# Mutating a minibinder against a bacterial DUF2004 protein

The target was a bacterial DUF2004 domain-containing protein.

Target sequence: MNYLLNKEDFILYESKYVSTYEFDDENINVTIYKDDFTQEEIDFINKLINLYEKNLPKIALACVNSDTFKYCFPEETVESIIPKLGKPIFRRMRNTTLLIYTEHTIDNDHILDIEFEGLYEDIFDVGIDG

Starting binder sequence: LSPEMARTLRDLRAERAAILGNPDTEQVVEQLDALMAKIRGLIKENKDDSPSVMGLQAVYRQVRGSFPAAPDQLHIERKARS

The two are predicted to dock like this:
Amino acid sequence: MNYLLNKEDFILYESKYVSTYEFDDENINVTIYKDDFTQEEIDFINKLINLYEKNLPKIALACVNSDTFKYCFPEETVESIIPKLGKPIFRRMRNTTLLIYTEHTIDNDHILDIEFEGLYEDIFDVGIDG
Amino acid sequence: LSPEMARTLRDLRAERAAILGNPDTEQVVEQLDALMAKIRGLIKENKDDSPSVMGLQAVYRQVRGSFPAAPDQLHIERKARS
């Protein structure tokens, strides 16, 4: 099923336009910065959402190859982390996407975030935040 | 960590602090975004030097954390039907 968010699906909250879409019976949050709220940005977000499942192995590979995972979770593999990620949150920065996992089961008490350019093309940061 | 990279990391943190002192909120967002792009470029340039990449990533996250934040809970309102 293709997901399609429109401008009218977003509400302005403080400095960001916020929306959700339903994925596997869960609501997934999407955020676009106020000054970047254009049809082009919405079209890009829709592409990210619809390409997410296909790119899960790439996201997982970036995690296991990261310095963060080599230090903190050296025994995790692509296959072991995919079922542990849980639902994503998409936050558009001005020129990048921040993919946030607040409900992952890789460890307790940390948020996992991944940041990339393009459509999952250049994943340049994998971090945990506690 | 080389002395050159340590100086670079210090200068990047100082640049962040200077940006946050600017009262023009629209300029702050634009300048923080530009600083993040600069750091991403440095990460690419130093990809084979793990200590440098780790330091650059740490500063990058500090800069990213300086963007105006939404509340911890995102919410959705139904569209008005009037």

All structures and outcomes here were computed predictions, with no experiment to confirm them.

1. If I had to sum up the predicted effect of D33→E, Q57→R and K79→H in a word, it would be "worse". In the starting binder, D33 lay against target R94 and hydrogen-bonded to target N95, Q57 bonded to the backbone of target F124, and K79 formed a salt bridge with target E8. The mutant could not be placed reliably, so the cause was unclear. The starting design remained the parent sequence.

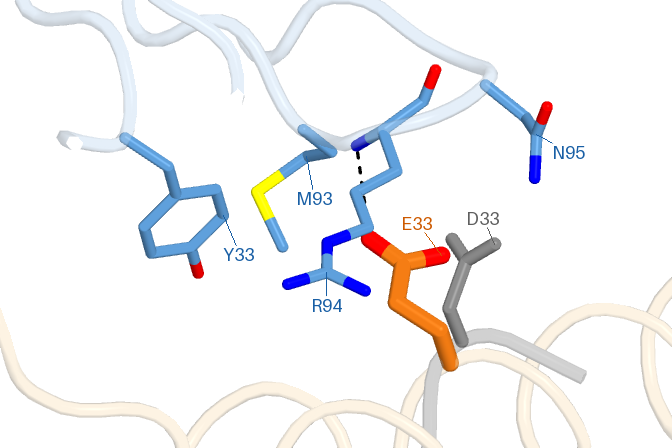
Binder D33→E beside target Y33, M93, R94 and N95, with the old side chain in gray, the new one in orange and target residues in blue. Dashes in these pictures mark polar contacts in a single prediction; a bond that most other predictions lack is treated as absent in the text.

2. The model suggested that V29→F, H75→A and A80→T left affinity higher than before. Binder V29 had only grazed target R94, whereas the larger F29 rested against both Y33 and R94. A75 gave up a contact with target Y13, and position 80 stayed unengaged. The binder also shifted, pairing its E30 with target R94 and its D72 with target T31. No single mutation could take the credit, and all three entered the parent sequence.

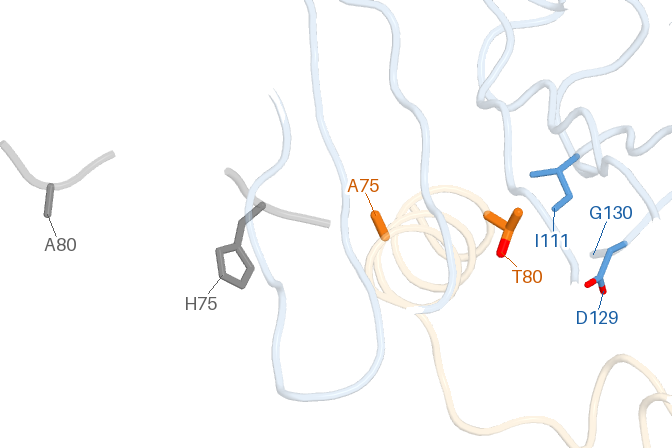
Binder H75→A and A80→T with target I111, D129 and G130, the old binder overlaid on the new pose.

3. It seemed from the prediction that the D33→N mutant bound far more strongly than the parent sequence. Both side chains lay against target R94. Elsewhere, binder F29 reached target D35, while the links from K44 to target D122 and D72 to target T31 disappeared. These contacts did not explain so large a gain, though shedding a negative charge may have suited this acidic target. N33 was carried forward.

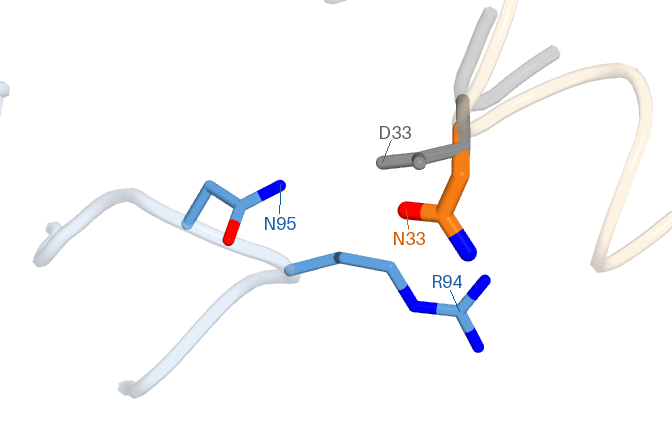
Binder D33→N next to target R94 and N95.

4. The mutant carrying S50→H, R61→Q and F67→I was expected to bind far less avidly than the parent sequence. Binder S50 had hydrogen-bonded to target D67, R61 had held target D125 and the V126 backbone, and F67 had leaned on target Y33 and M93. Losing a positive charge or an aromatic ring could have hurt, but no dependable pose emerged to check either idea. The mutations were dropped.

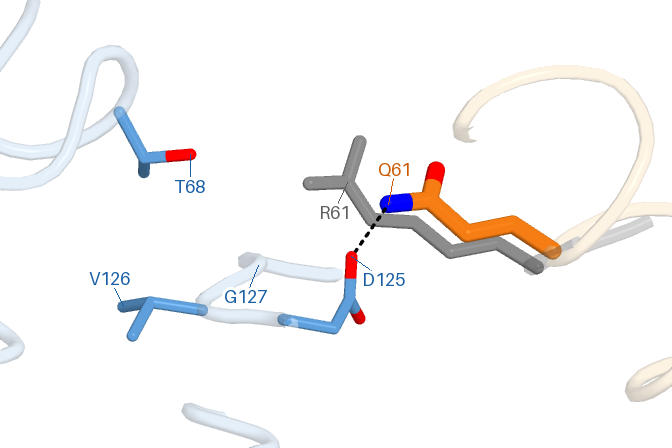
Binder R61→Q with target T68, D125, V126 and G127.

5. Against the parent sequence, the E30→D, R40→E and A70→S mutant lost heavily on predicted affinity and was discarded. Binder E30 had paired with target R94, while A70 had no regular partner. R40 had stretched across target T96, E117 and F124, forming a salt bridge with E117. A glutamate there would plausibly repel that acid, although the mutant's placement was too uncertain to show it.

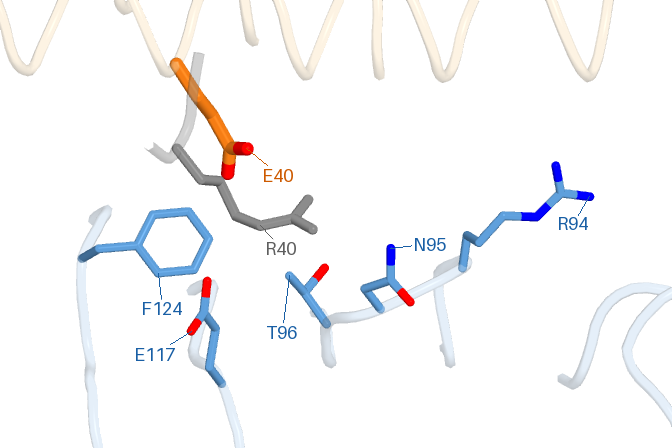
Binder R40→E with target R94, N95, T96, E117 and F124.

6. The F29→V, M54→Q and S66→N mutant probably bound far less strongly, according to the model. Binder V29 still touched target Y33 but no longer D35, Q54 lay against target D67 as methionine had, and position 66 remained unengaged. The pose shifted, and binder M36 came away from target M93. These modest changes did not single out a cause, and the parent sequence stood.

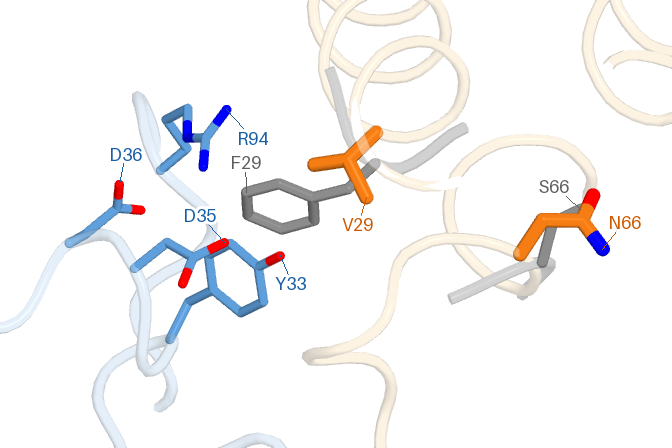
Binder F29→V and S66→N with target Y33, D35, D36 and R94.

7. In a word, the prediction for E26→H, V53→R and P68→M was "better". Binder V53 had made no lasting contact, but the long, positive R53 formed a salt bridge with target D67. Where P68 had touched target Y33, the flexible M68 settled against target R91, M93 and L98, a largely greasy patch suited to methionine. Position 26 stayed unengaged.

The pose moved too: binder I43 met target F124, N33 bonded to target N95, F29 traded target D35 for R94, and M36 left target M93. The new charge pair and the added packing may both have helped, and all three mutations joined the parent sequence.

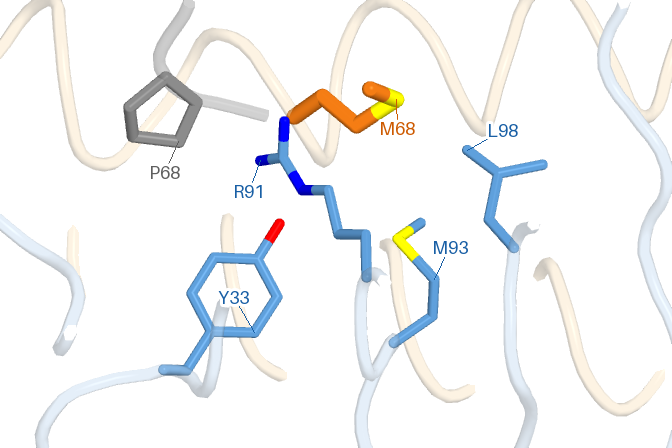
Binder P68→M with target Y33, R91, M93 and L98, the old binder overlaid on the new pose.

8. The model suggested that A69→K, P71→V and S82→Q left affinity about where it was. Binder V71 sat against target Y33 just as proline had, and positions 69 and 82 had no steady partners before or after. Gains elsewhere, including a salt bridge from binder R78 to target D35, may have offset lost packing of F29 on target Y33 and M68 on target L98. The parent sequence was retained.

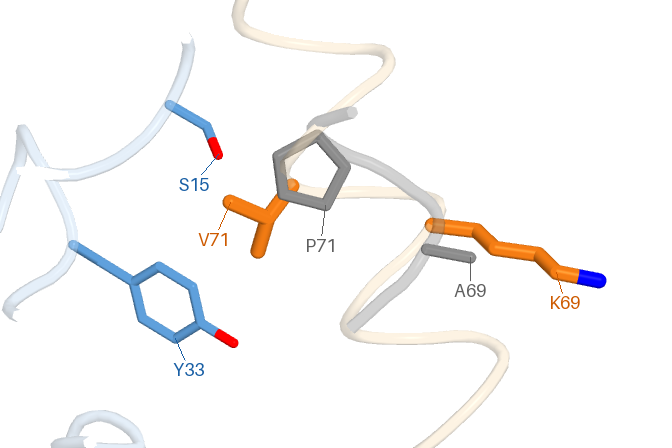
Binder P71→V and A69→K with target S15 and Y33.

9. The N33→F, R61→Y and M68→I mutant seemed, as modelled, to bind far less strongly than the parent sequence. Binder F33 touched target R94 and N95 but lacked asparagine's hydrogen bond. Y61 hydrogen-bonded to target D125, giving up the salt bridge and the bond to target V126. The branched I68 reached only target M93, and binder R40 and I43 lost packing as well. The damage may have been cumulative, and none of the mutations was kept.

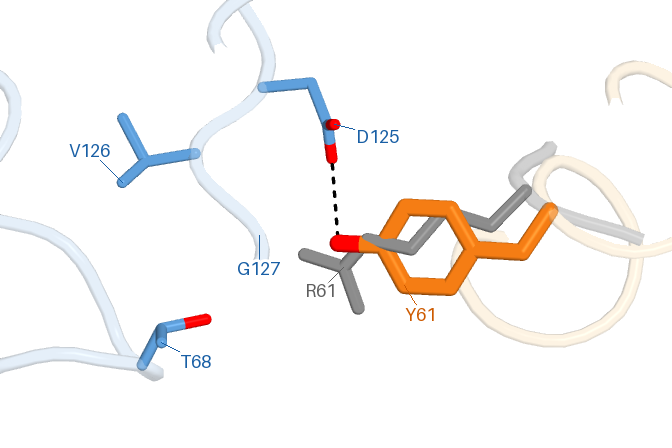
Binder R61→Y with target T68, D125, V126 and G127.

10. The A14→E, A17→E and F67→Y mutant was expected to bind about as avidly as the parent sequence, which stayed in place. Both glutamates sat on the binder's first helix without engaging the target. Y67 kept phenylalanine's contacts with target Y33 and M93, though not R94, and a few contacts along the binder's second helix lapsed. Either aromatic ring appeared acceptable here.

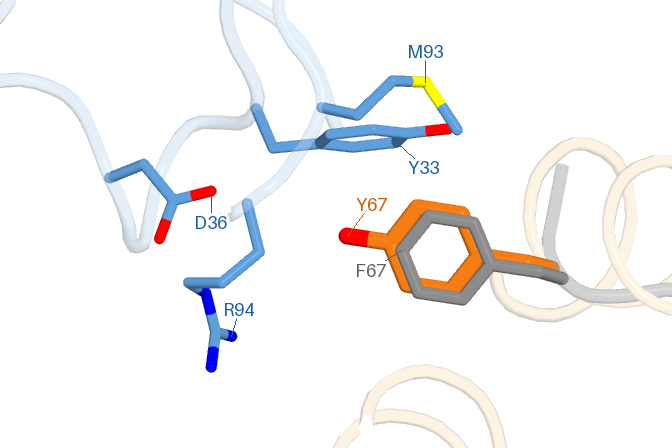
Binder F67→Y with target Y33, D36, M93 and R94.

11. Against the parent sequence, the R40→Q, R61→P and R64→L mutant lost by a wide margin on computed affinity. All three binder arginines had paired with target acids: R40 with E117, R61 with D125, and R64 with E115 and D125. No trustworthy pose was found without them. Stripping so much positive charge from this acidic face was a likely cause, and proline may also have disrupted the binder's third helix. The mutant was set aside.

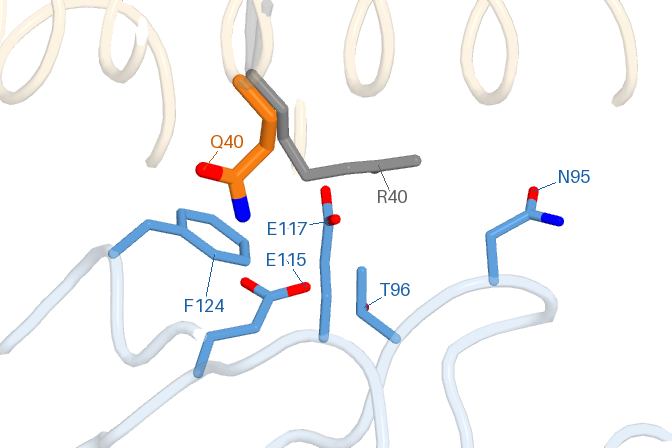
Binder R40→Q with target N95, T96, E115, E117 and F124, the mutant overlaid on the earlier design's pose.

12. Going by the prediction, the F29→Y, R40→K and R53→L mutant probably bound far more weakly, and it was not kept. Binder Y29 exchanged packing on target Y33 for a hydrogen bond to target D36. K40 preserved the salt bridge to target E117 but lost target T96, while the uncharged L53 could not pair with target D67. Binder N33 and I43 each lost a contact too. The missing salt bridge was a reasonable suspect, though it was not tested alone.

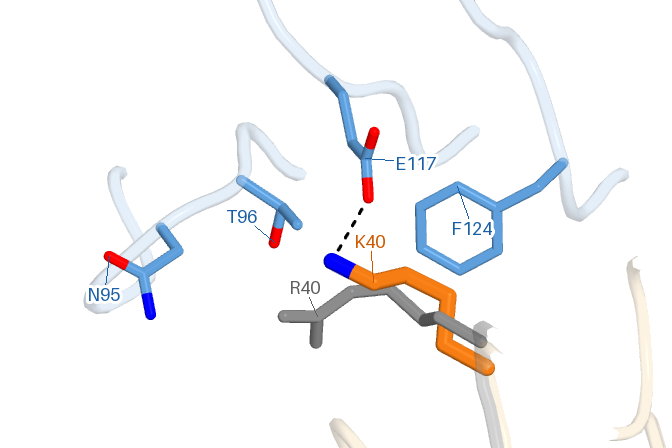
Binder R40→K with target N95, T96, E117 and F124.

13. My one word for the predicted effect of F29→V alone would be "neutral". The smaller valine lost target Y33 and only brushed target R94, and binder I43 slipped off target F124. The ring therefore looked dispensable in this parent sequence, which went on unchanged. That cast suspicion on M54→Q or S66→N in mutant 6, although the background there was different.

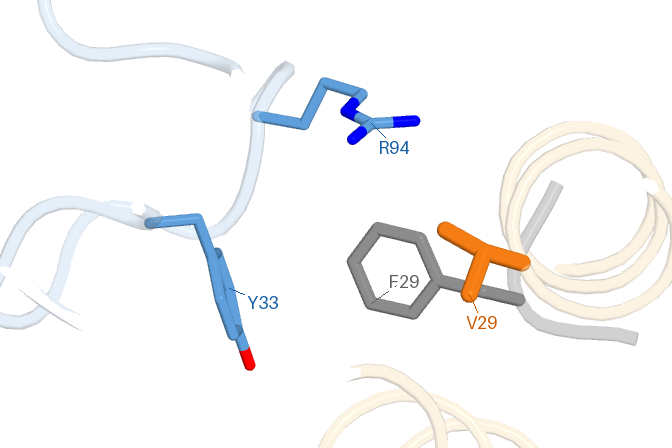
Binder F29→V beside target Y33 and R94.

14. The model suggested that E30→N, R61→T and S82→Y left affinity lower than before. Binder N30 made a hydrogen bond to target R94 in place of a salt bridge. The short T61 scarcely reached target D125 and lost the bond to target V126, Y82 found no partner, and I43 left target F124. Giving up two charge pairs may have contributed, and the parent sequence was kept.

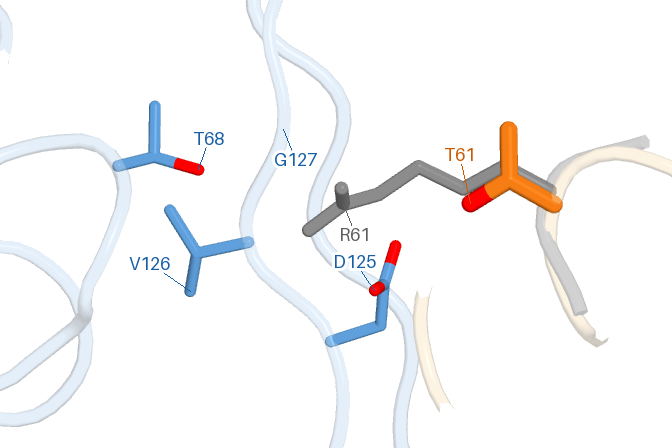
Binder R61→T with target T68, D125, V126 and G127.

15. It seemed from the model that the F29→L, R61→V and P71→I mutant bound about as strongly as the parent sequence, which it did not replace. Binder L29 and V61 hardly reached target R94 and D125, respectively, while I71 stayed on target Y33. Binder E30 and K44 each lost a salt bridge as well. New contacts from binder M54, A75 and R78 to target Y71, S15 and D35 may have compensated. R61 was evidently replaceable in this combination.

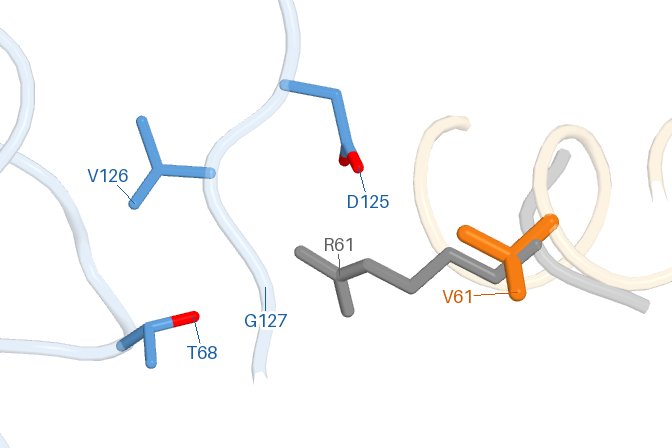
Binder R61→V with target T68, D125, V126 and G127.

16. The P71→V mutant was expected to bind much as the parent sequence did, and it was not adopted. Valine kept the contact with target Y33. As in mutant 8, binder A75 met target S15 and R78 paired with target D35, while F29 and M68 lost some packing, as did R61 this time. The mutation appeared to redistribute contacts with no net benefit.

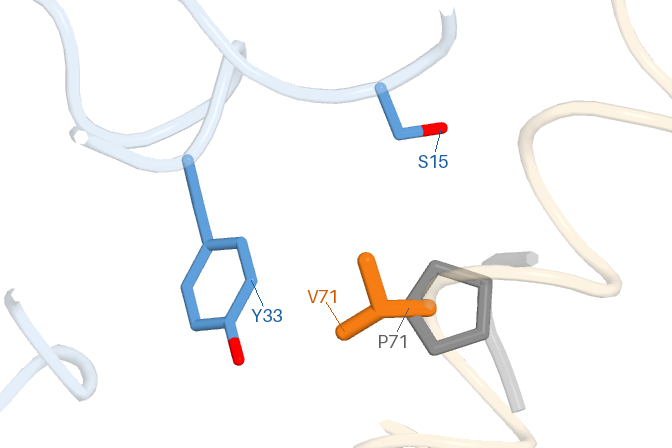
Binder P71→V beside target S15 and Y33.

The best design overall was mutant 7, which carried E26→H, V29→F, D33→N, V53→R, P68→M, H75→A and A80→T. It was predicted to bind far better than the starting binder, with a confidently modelled interface.

Final binder sequence: LSPEMARTLRDLRAERAAILGNPDTHQVFEQLNALMAKIRGLIKENKDDSPSRMGLQAVYRQVRGSFMAAPDQLAIERKTRS

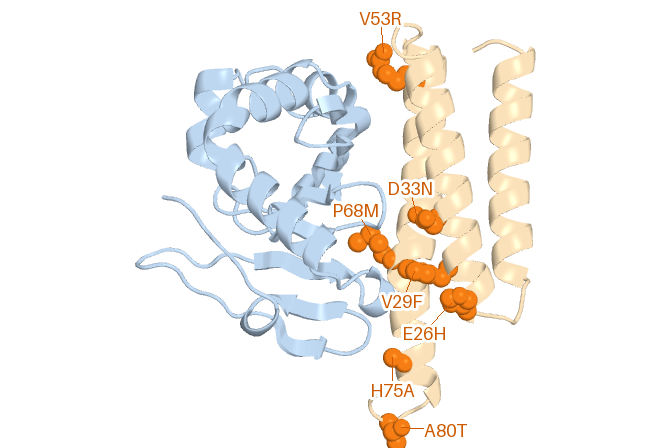
The whole final complex, with the target in pale blue, the binder in pale orange and side chains that differ from the start as orange spheres.

The predictions favored a binder whose second and third helices presented long, positive side chains to the target's acids. Binder R40 and K44 met target E117, with K44 also reaching D122. R53 met target D67, R61 met target D125, and R64 bridged target E115 and D125. Binder Q57 and Y60 added hydrogen bonds to the target's F124 backbone and E115, and binder E30 paired with target R94. The clearest single preference was for neutral asparagine over aspartate at binder position 33, beside target R94 and N95.

Alongside those polar contacts, the predictions favored nonpolar packing: an aromatic ring at binder position 67 against target Y33 and M93, methionine at 68 against target R91, M93 and L98, and Y60 against target F124. Binder positions 29 and 71 were more forgiving, and each accepted valine.

The changes to avoid were those that removed several charge pairs with nothing in return, or put an acid at binder position 33 or 40. Every mutant that replaced R40, even with lysine, fared far worse in the predictions, as did those with isoleucine at 67 or 68. All of those carried other mutations too, so the evidence against each substitution was weaker than the evidence for N33.